Interviewer: What is the target, and where is its site?

Designer: It is a GIY-YIG domain-containing protein from Vibrio, possibly just one domain of it. The site spans its acidic N-terminal stretch, nearby strands and loops, and a helix. The structures and outcomes we discuss are all computed, not measured.

Interviewer: The target sequence is: MEYDFEGLYFGDWKPWSSLSNSWKHQDIPQQFGIYGVYLLATFDSEEKVKPFAPENMPSDIIYIGMSSHIDRRLSSSHKAIKRYRKISGDRALEKLWVIKADSKWNNSKDKVEGQAYVAYWERLLLLNYVRAYKTFPLLNSQ

The starting antibody Fv is: VH: QVQLQQSGGGSVKPGGSLKLSCSASGFDIIMSFMSWVRQTPEKRLEWVASMGPIVPPHYPDTVKGRFTISRDTVKNIVYLQMSSLRSEDTAMYYCVRSFNQRRYWGQGTTVTVSS VL: DVLLTQTPLSLPVSLGEQASISCRSSQSLLLSENQNPLEWYLQKPGQSPKLLIYKASNRASGVPDRFSGSGSGTDFTLKISRVEAEDLGIYYCFQNLHLPYTFGGGTKLEIK

Predicted starting complex, target first:
Amino acid sequence: MEYDFEGLYFGDWKPWSSLSNSWKHQDIPQQFGIYGVYLLATFDSEEKVKPFAPENMPSDIIYIGMSSHIDRRLSSSHKAIKRYRKISGDRALEKLWVIKADSKWNNSKDKVEGQAYVAYWERLLLLNYVRAYKTFPLLNSQ
Amino acid sequence: QVQLQQSGGGSVKPGGSLKLSCSASGFDIIMSFMSWVRQTPEKRLEWVASMGPIVPPHYPDTVKGRFTISRDTVKNIVYLQMSSLRSEDTAMYYCVRSFNQRRYWGQGTTVTVSS
Amino acid sequence: DVLLTQTPLSLPVSLGEQASISCRSSQSLLLSENQNPLEWYLQKPGQSPKLLIYKASNRASGVPDRFSGSGSGTDFTLKISRVEAEDLGIYYCFQNLHLPYTFGGGTKLEIK
């Protein structure tokens, strides 16, 4: 069964090590709550980094999440990043990439409805990954 | 294969009502973003209604309160109920499915509002 | 409401020539870094509109690579590198970011 992800707008993959103030929520309007879905992946080389499409989930994805504060969620002190570093060592972060997606409904004045849209997309992405690989991404398991 | 078969158009006097139907096959409308788009005799395209799986019905102010998009998920039909029709509502009405940046258009149904 | 202004309104061309159509938006259509919910449609005579380009620059499935879209924010362009007879019709830009969703007024591509 194919799922519809239209309304969720993905940017480009960026190295986690390259994250800067330009990725803080000030580049995304913060007035209306949760702004995006994000994915973490490990790619062995830049040549493996392809534009993301929800219908073609890379197996390299290790985490799917949502947040209004992507910079805080992706900091070195974040639970998921700490866990990944512990499992794979500090050098593993050199291969870590992140992508975010905005919902076209992010400008909704209904903050609760906006959060629901983002949560809906996150769950569909997780379901797509599970259907492709028969397991959750590494860091989505507890 | 995806198909959208439209019906229910016709001629009506100003102030009248019509209900357009869009019968869908090859997909479940409950899982799709469905829209109505009209094309005036001057060939201008205008969006008039949409609804999606979790997105409620919404409309431009030009038709809000007069038009209602609805669906029957058992019969797999999308409707456009039009009331208080005006001469400027005269157009070819298209049913449109949007799904993962793909667009599927019905064949169009003509609505003429004239005295 | 977002006004999409297309130029030119009519574009006569010879077969094999390049064609370029402009769409200017009264409000920015930039949602994220490079995401602009702007689409291009072609309506051939007697047919429903057909999607050519989505998100300003992505070709829809089955659309020949002679069609290309570009632009960001408020200024967008559709180019046809070598016009063929099957390309004739009316081209519309469309934004689906700001309610109400709006179309441009159309550009008729026709043979000289």
């Amino acid at each position: 069964m194919e799922y519809d992800f239209e309304g969720l707008y993905f940017g480009d993959w960026k190295p986690w090590s390259s994250l800067s103030n330009s990725w803080k929520h000030q580049d995304i309007p913060q007035q209306f709550g949760i702004y995006g879905v994000y994915l973490l992946a490990t790619f062995d080389s830049e040549e493996k980094v392809k534009p993301f499409a929800p219908e073609n989930m890379p197996s390299d994805i290790i985490y799917i999440g949502m947040s209004s504060h992507i910079d805080r969620r992706l900091s070195s002190s974040h639970k998921a990043i700490k866990r990944y570093r512990k499992i794979s060592g500090d050098r593993a972060l050199e291969k870590l990439w992140v992508i975010k997606a905005d919902s076209k409904w992010n400008n909704s004045k209904d903050k609760v409805e906006g959060q629901a849209y983002v949560a809906y997309w996150e769950r569909l992405l997780l379901l797509n990954y599970v259907r492709a690989y028969k397991t959750f991404p590494l860091l989505n398991s507890q | 294969q995806v198909q959208l078969q439209q019906s229910g158009g016709g001629s009506v006097k100003p102030g009248g009502s019509l209900k357009l139907s869009c019968s869908a096959s090859g997909f479940d409308i409950i899982m799709s973003f469905m829209s109505w788009v009209r094309q005036t005799p001057e060939k201008r395209l205008e969006w008039v209604a949409s609804m999606g799986p979790i997105v409620p019905p919404h409309y431009p102010d030009t038709v809000k309160g007069r038009f209602t998009i609805s669906r029957d998920t058992v019969k797999n039909i999308v409707y456009l109920q039009m009331s208080s029709l005006r001469s400027e509502d005269t157009a070819m009405y298209y049913c449109v499915r949007s799904f993962n940046q793909r667009r599927y258009w019905g064949q169009g149904t003509t609505v003429t509002v004239s005295s | 409401d977002v006004l999409l202004t297309q130029t030119p309104l009519s574009l006569p061309v010879s077969l094999g020539e390049q064609a370029s159509i402009s769409c200017r938006s009264s409000q920015s259509l930039l949602l994220s870094e490079n995401q602009n919910p702007l689409e291009w449609y072609l309506q051939k005579p007697g047919q429903s509109p057909k999607l050519l380009i989505y998100k300003a620059s992505n070709r829809a499935s089955g659309v020949p690579d002679r069609f290309s879209g570009s632009g960001s924010g408020t200024d967008f362009t559709l180019k046809i590198s070598r016009v063929e007879a099957e390309d004739l019709g009316i081209y519309y830009c469309f934004q689906n970011l700001h309610l109400p969703y709006t179309f441009g007024g159309g550009t008729k591509l026709e043979i000289k």

Designer: HC and LC mark the binder's heavy and light chains, each numbered sequentially. Residues without a chain label are the target's.

Interviewer: The first trial changes HC Pro53 to Ile and HC Asn100 to Asp. The proline grazes Tyr120; the asparagine, in CDR-H3, hydrogen-bonds to Glu2, Asp4 and the backbone of Tyr3 and Phe5. Is the binder predicted to attach better?

Designer: No, far less well, and it has no reliable pose. Aspartate probably suffers repulsion from this acidic stretch, though losing the rigid proline may also matter.

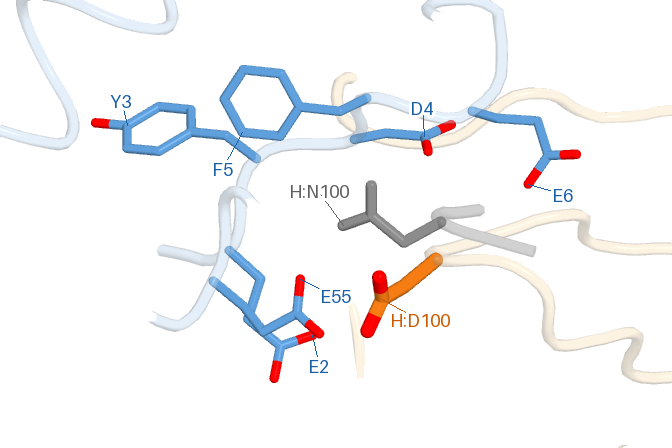
HC Asn100 to Asp near Glu2 through Glu6, with the old side chain gray, the new one orange and target residues blue. Each close-up shows one of several predicted models, with close polar atoms joined by dashes; some don't hold up in repeat predictions, and the text doesn't count them.

Interviewer: HC Phe33, in CDR-H1, brushes Asp4 and Trp105. LC Gln35, in CDR-L1, lies against Tyr9 and Phe10 and hydrogen-bonds to the latter's backbone. How do you rate HC Phe33 to Tyr with LC Gln35 to Met?

Designer: Most likely neutral for predicted binding, so neither is kept. The tyrosine rests on Trp105, while methionine retains only Tyr9. Gain and loss may cancel.

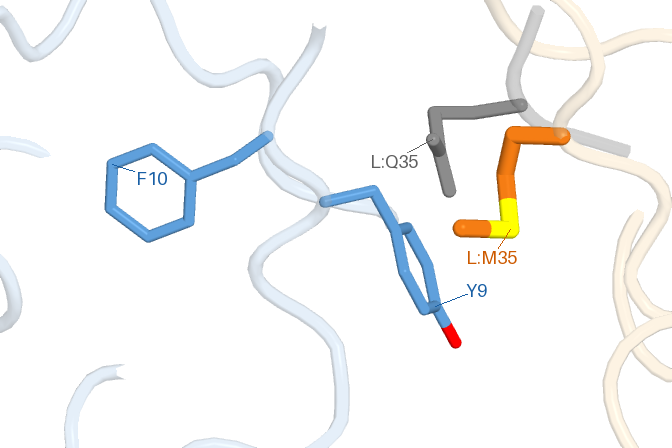
LC Gln35 to Met beside Tyr9 and Phe10.

Interviewer: HC Ile54, in CDR-H2, sits against the helix at Tyr117 and Tyr120, and HC Asn100 bonds to the N-terminal stretch. With HC Ile54 to Trp and HC Asn100 to Met, would modelled binding get stronger?

Designer: No, it would weaken greatly, with no dependable pose. Methionine cannot replace the amide's hydrogen bonds, and tryptophan may crowd the helix. Either could be responsible.

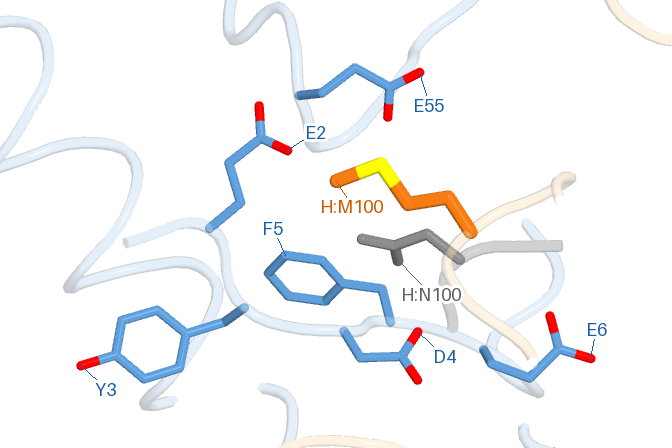
HC Asn100 to Met near Glu2, Tyr3, Asp4 and Phe5.

Interviewer: In CDR-L1, LC Leu30 has no lasting contact, while LC Leu31 touches Tyr9, Asp102 and Lys104. If we change LC Leu30 to Arg and LC Leu31 to Thr, do we lose predicted affinity?

Designer: No, we gain it, and both edits carry forward. Threonine keeps only Tyr9, but LC Leu97 now reaches that ring too, and LC Glu33 moves its salt bridge from Lys14 to Lys100. Perhaps the smaller residue lets the loop resettle, or arginine suits the target's acidic surface.

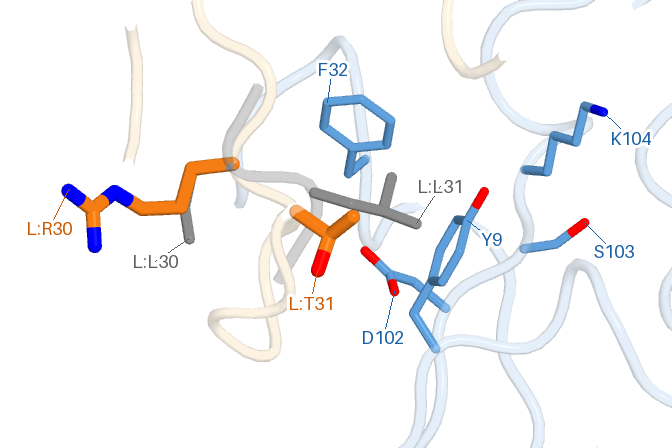
LC Leu30 to Arg and LC Leu31 to Thr, with Tyr9, Asp102 and Lys104.

Interviewer: HC Val55, in CDR-H2, contacts Trp105 and Tyr117. LC Glu33 touches Gly11 and pairs with Lys100. Would HC Val55 to Tyr with LC Glu33 to Phe be expected to bind less well than the best design so far?

Designer: No, it is expected to bind better, and both edits are kept. Tyrosine has the same partners as valine. Phenylalanine gives up the salt bridge and nestles among Trp23, Ile70, Lys100, Ala101 and Asp102, while LC Ser32 also meets Asp102. Covering that largely nonpolar patch plausibly helps, though the edits' shares cannot be separated.

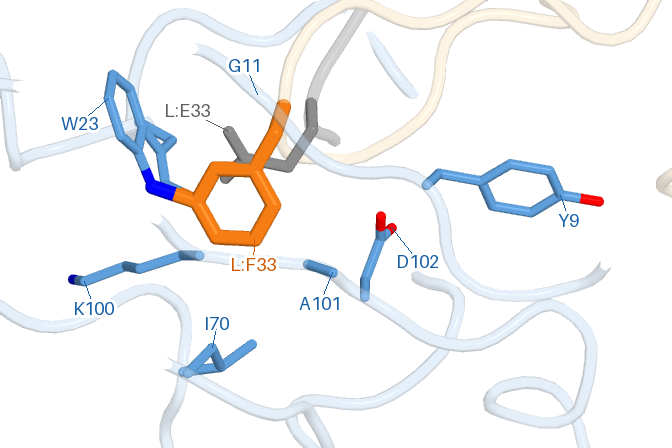
LC Glu33 to Phe among Trp23, Ile70, Lys100, Ala101 and Asp102.

Interviewer: HC Phe99, in CDR-H3, lies across Glu2, Tyr3 and Asp4; LC Gln35 holds Tyr9 and the Phe10 backbone. After HC Phe99 to Asp and LC Gln35 to Met, does the modelled binder attach better?

Designer: No, much less well. Aspartate sits near the like charges of Glu2 and Asp4, the pose shifts, and HC Asn100 loses hydrogen bonds. Methionine drops the Phe10 bond, but it appeared in a neutral pair earlier, so repulsion is the likelier cause.

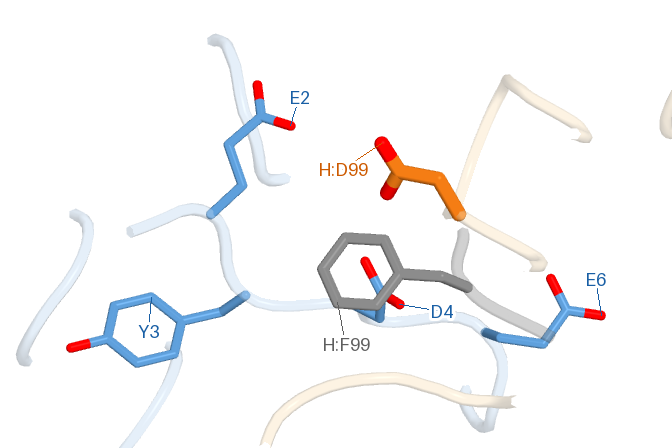
HC Phe99 to Asp beside Glu2, Tyr3 and Asp4.

Interviewer: HC Tyr55 rests on Trp105 and Tyr117, and LC Phe33 occupies the Trp23 and Ile70 patch. Rate HC Tyr55 to Ile with LC Phe33 to Glu.

Designer: Harmful to predicted binding, most likely. Isoleucine keeps both aromatic partners. Glutamate regains the Lys100 salt bridge but leaves Trp23 and Ile70, which suggests the charge pair is a poor exchange for nonpolar packing.

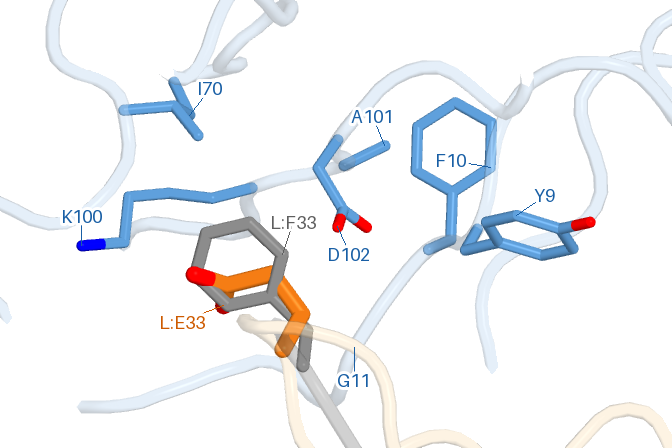
LC Phe33 to Glu near Gly11, Ile70 and Lys100.

Interviewer: Take HC Phe99 to Val and LC Phe33 to Glu, replacing the rings on Glu2 through Asp4 and on the Trp23 patch. Would computed binding strengthen?

Designer: No, it would weaken sharply. Valine misses Tyr3, and HC Gln101 loses its backbone bond to Glu6. Glutamate pairs with Lys100 without reaching Trp23 or Ile70. Losing packing in both regions probably compounds the cost.

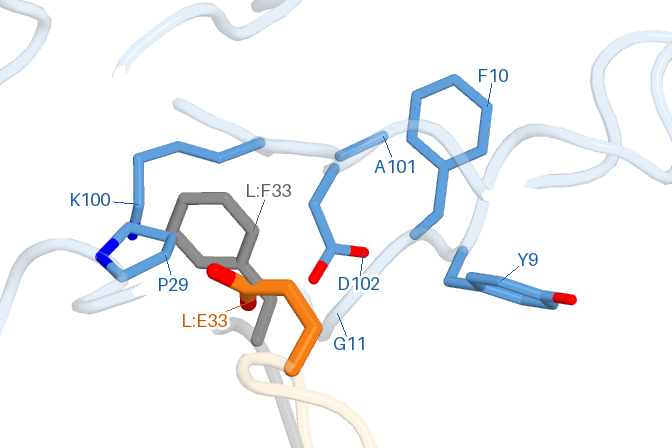
LC Phe33 to Glu with Lys100, Ala101 and Asp102.

Interviewer: LC Ser28, in CDR-L1, skims Asp27 and Pro29, while LC Phe33 covers the Trp23 patch. Do LC Ser28 to Gly and LC Phe33 to Asn cost affinity?

Designer: Yes, predicted affinity falls steeply. Glycine makes no stable contact. Asparagine turns toward Phe10 and Gly11 and bonds to the Tyr9 backbone, and LC Ser32 loses Asp102. The vacated patch may explain this, though glycine could also loosen the loop.

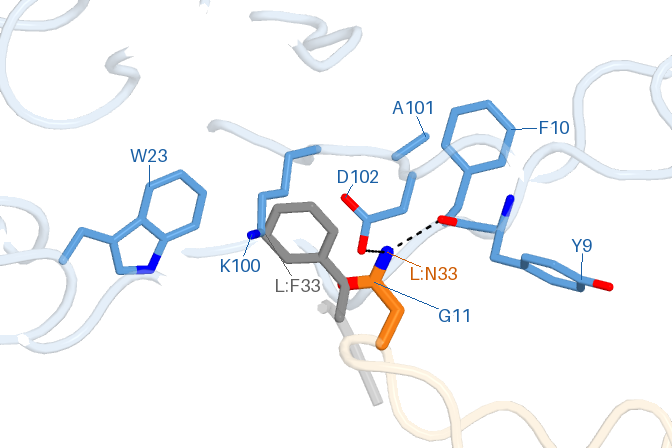
LC Phe33 to Asn near Tyr9, Phe10, Gly11 and Trp23.

Interviewer: HC Phe99 spans Glu2 through Asp4, and LC His98, in CDR-L3, lightly touches Gln30 and Asn107. Would HC Phe99 to Tyr with LC His98 to Met bind less well than the best design so far?

Designer: Yes, less well in the prediction. Tyrosine bonds to the Glu2 backbone but loses Tyr3. Methionine meets Pro29 and Gln31, and LC Tyr101 leaves Lys104. The added hydroxyl may draw the ring out of place, although either edit could contribute.

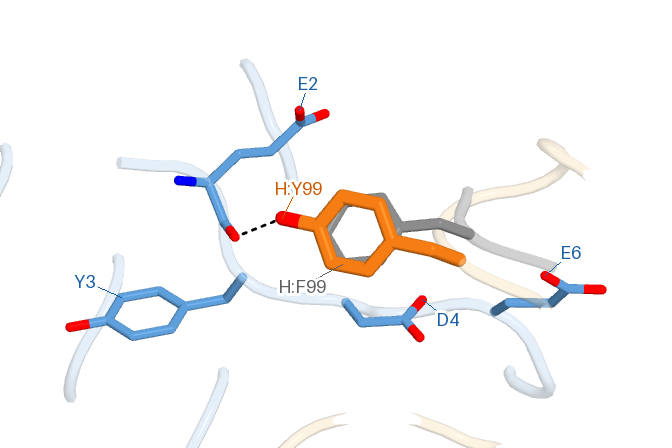
HC Phe99 to Tyr beside Glu2, Tyr3 and Asp4.

Interviewer: HC Tyr55 contacts Trp105 and Tyr117; HC Gln101, in CDR-H3, lies against Glu6 and bonds to it through its own backbone. After HC Tyr55 to Val and HC Gln101 to Lys, does the binder attach better?

Designer: No, it is predicted to attach less well. Valine keeps only Trp105, and lysine leaves Glu6 for a salt bridge with Glu55. The new charge pair apparently does not repay the lost contacts.

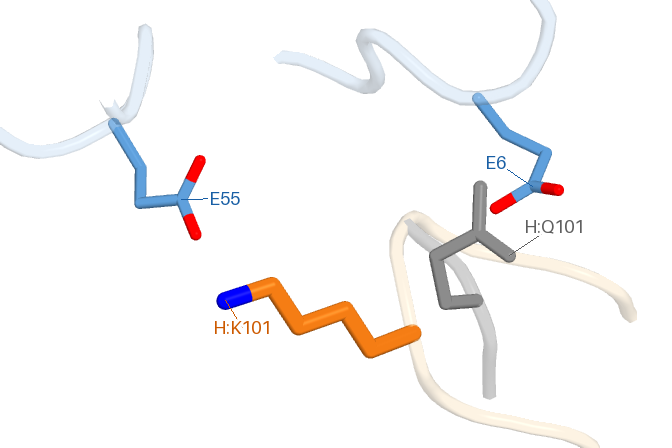
HC Gln101 to Lys with Glu6 and Glu55.

Interviewer: HC Pro53, in CDR-H2, just reaches Tyr120, and HC Phe99 covers Glu2 through Asp4. What is your rating of HC Pro53 to His with HC Phe99 to Leu?

Designer: Most likely very harmful to modelled binding. Histidine settles against Tyr120, but leucine misses Tyr3, and neighbouring CDR-H3 residues lose hydrogen bonds to Glu2 and Glu6. Being hydrophobic may not be enough at HC position 99, though the proline's loss clouds that reading.

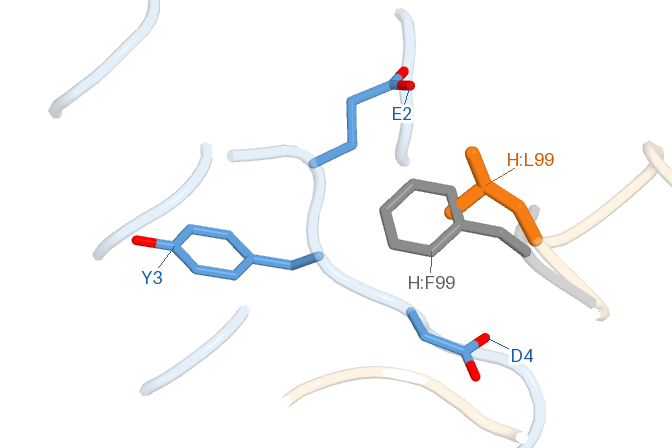
HC Phe99 to Leu near Glu2, Tyr3 and Asp4, with the old binder laid onto the new pose.

Interviewer: HC Tyr55 leans on Trp105 and Tyr117, and LC Tyr101, in CDR-L3, on Lys104. If the binder carried HC Tyr55 to Lys and LC Tyr101 to Gly, would binding get stronger?

Designer: No, it is expected to weaken. Lysine exchanges Trp105 for Glu113, glycine has no steady partner, and HC Asn100 loses its bonds to Glu2 and Tyr3. Removing both rings probably unsettles the wider interface.

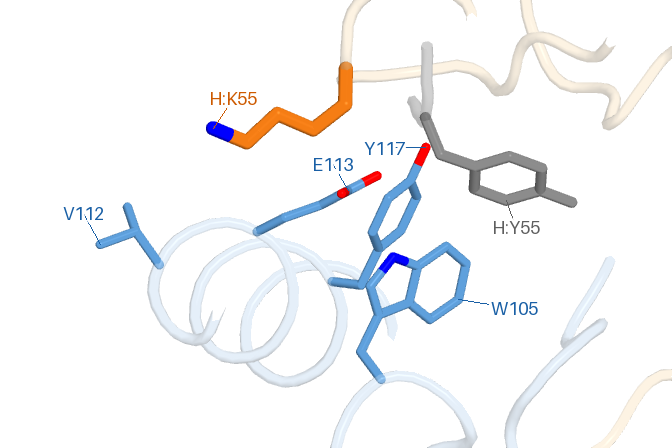
HC Tyr55 to Lys near Trp105, Glu113 and Tyr117.

Interviewer: Suppose we change HC Phe99 to Ala and LC Phe33 to Leu, where the rings touch Glu2 through Asp4 and the Trp23 patch respectively. Do we lose affinity?

Designer: Yes, computed affinity drops greatly. No trustworthy pose emerges, so contacts cannot explain it. Smaller side chains presumably leave gaps at both sites.

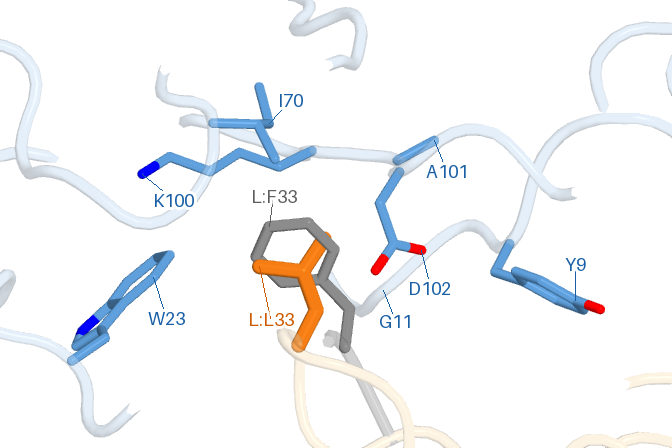
LC Phe33 to Leu with Trp23, Ile70 and Lys100.

Interviewer: HC Tyr55 meets Trp105 and Tyr117, while LC Arg30 only grazes Asp27. Would HC Tyr55 to Ile with LC Arg30 to Val bind less well than the best design so far?

Designer: Yes, it is predicted to bind less well. Isoleucine keeps the same partners, valine brushes Pro29, and LC Ser32 loses its packing against Asp102. These contacts explain little; the lost ring or positive charge may matter.

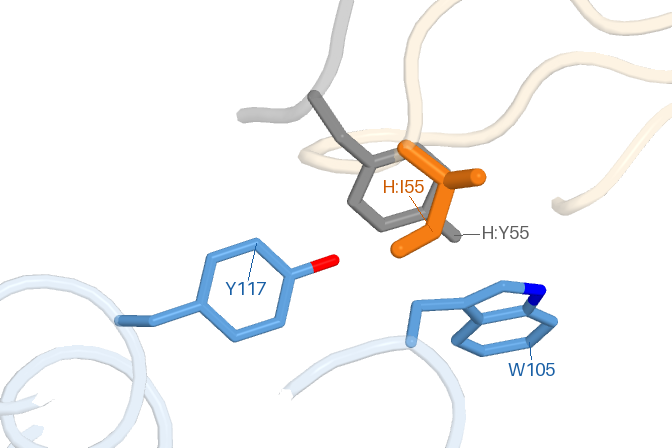
HC Tyr55 to Ile beside Trp105 and Tyr117.

Interviewer: LC Phe33 sits in the Trp23 patch, and the backbone of LC Asn96, in CDR-L3, bonds to Lys104. After LC Phe33 to Trp and LC Asn96 to Tyr, is attachment predicted to improve?

Designer: No, it becomes far poorer, with no convincing pose. Both edits add bulk, so crowding is plausible, but neither can be singled out.

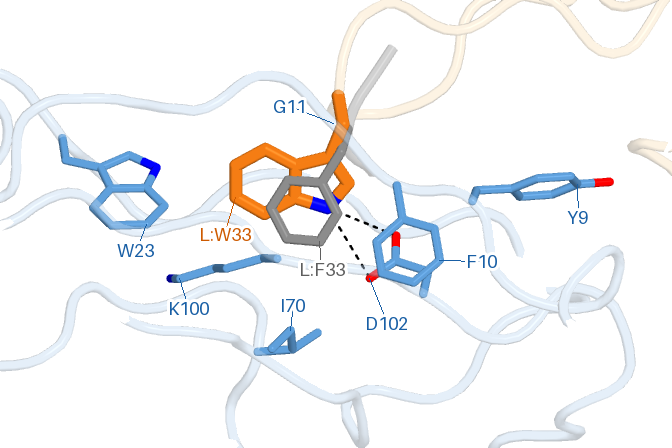
LC Phe33 to Trp near Trp23, Ile70, Lys100 and Asp102.

Interviewer: Which design is best overall?

Designer: The one combining HC Val55 to Tyr, LC Leu30 to Arg, LC Leu31 to Thr and LC Glu33 to Phe. It is predicted to bind far better than the start, with a confidently modelled interface.

Its sequence is: VH: QVQLQQSGGGSVKPGGSLKLSCSASGFDIIMSFMSWVRQTPEKRLEWVASMGPIYPPHYPDTVKGRFTISRDTVKNIVYLQMSSLRSEDTAMYYCVRSFNQRRYWGQGTTVTVSS VL: DVLLTQTPLSLPVSLGEQASISCRSSQSLRTSFNQNPLEWYLQKPGQSPKLLIYKASNRASGVPDRFSGSGSGTDFTLKISRVEAEDLGIYYCFQNLHLPYTFGGGTKLEIK

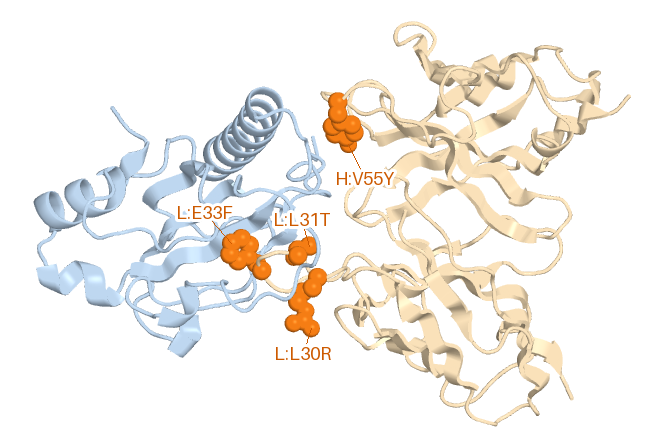
The whole final complex, with the target pale blue, the binder pale orange and side chains that differ from the start as orange spheres.

Interviewer: What does this target want from a binder?

Designer: Along the acidic N-terminal stretch, the predictions favor the ring of HC Phe99 against Tyr3, hydrogen bonds from HC Asn100 and HC Gln101, and salt bridges from HC Arg102 to Glu2 and HC Arg103 to Glu6. They favor nonpolar and aromatic packing elsewhere: LC Phe33 by Trp23 and Ile70, HC Ile54 on the helix, HC Tyr55 on Trp105 and Tyr117, and LC Tyr101 on Lys104. In CDR-L1, they prefer LC Arg30 with the small LC Thr31 to the leucines.

Because the edits come in pairs, individual preferences are inferences. Still, the predictions argue against adding acidic residues to CDR-H3, replacing those rings with smaller or polar side chains, and giving up established packing for a lone salt bridge.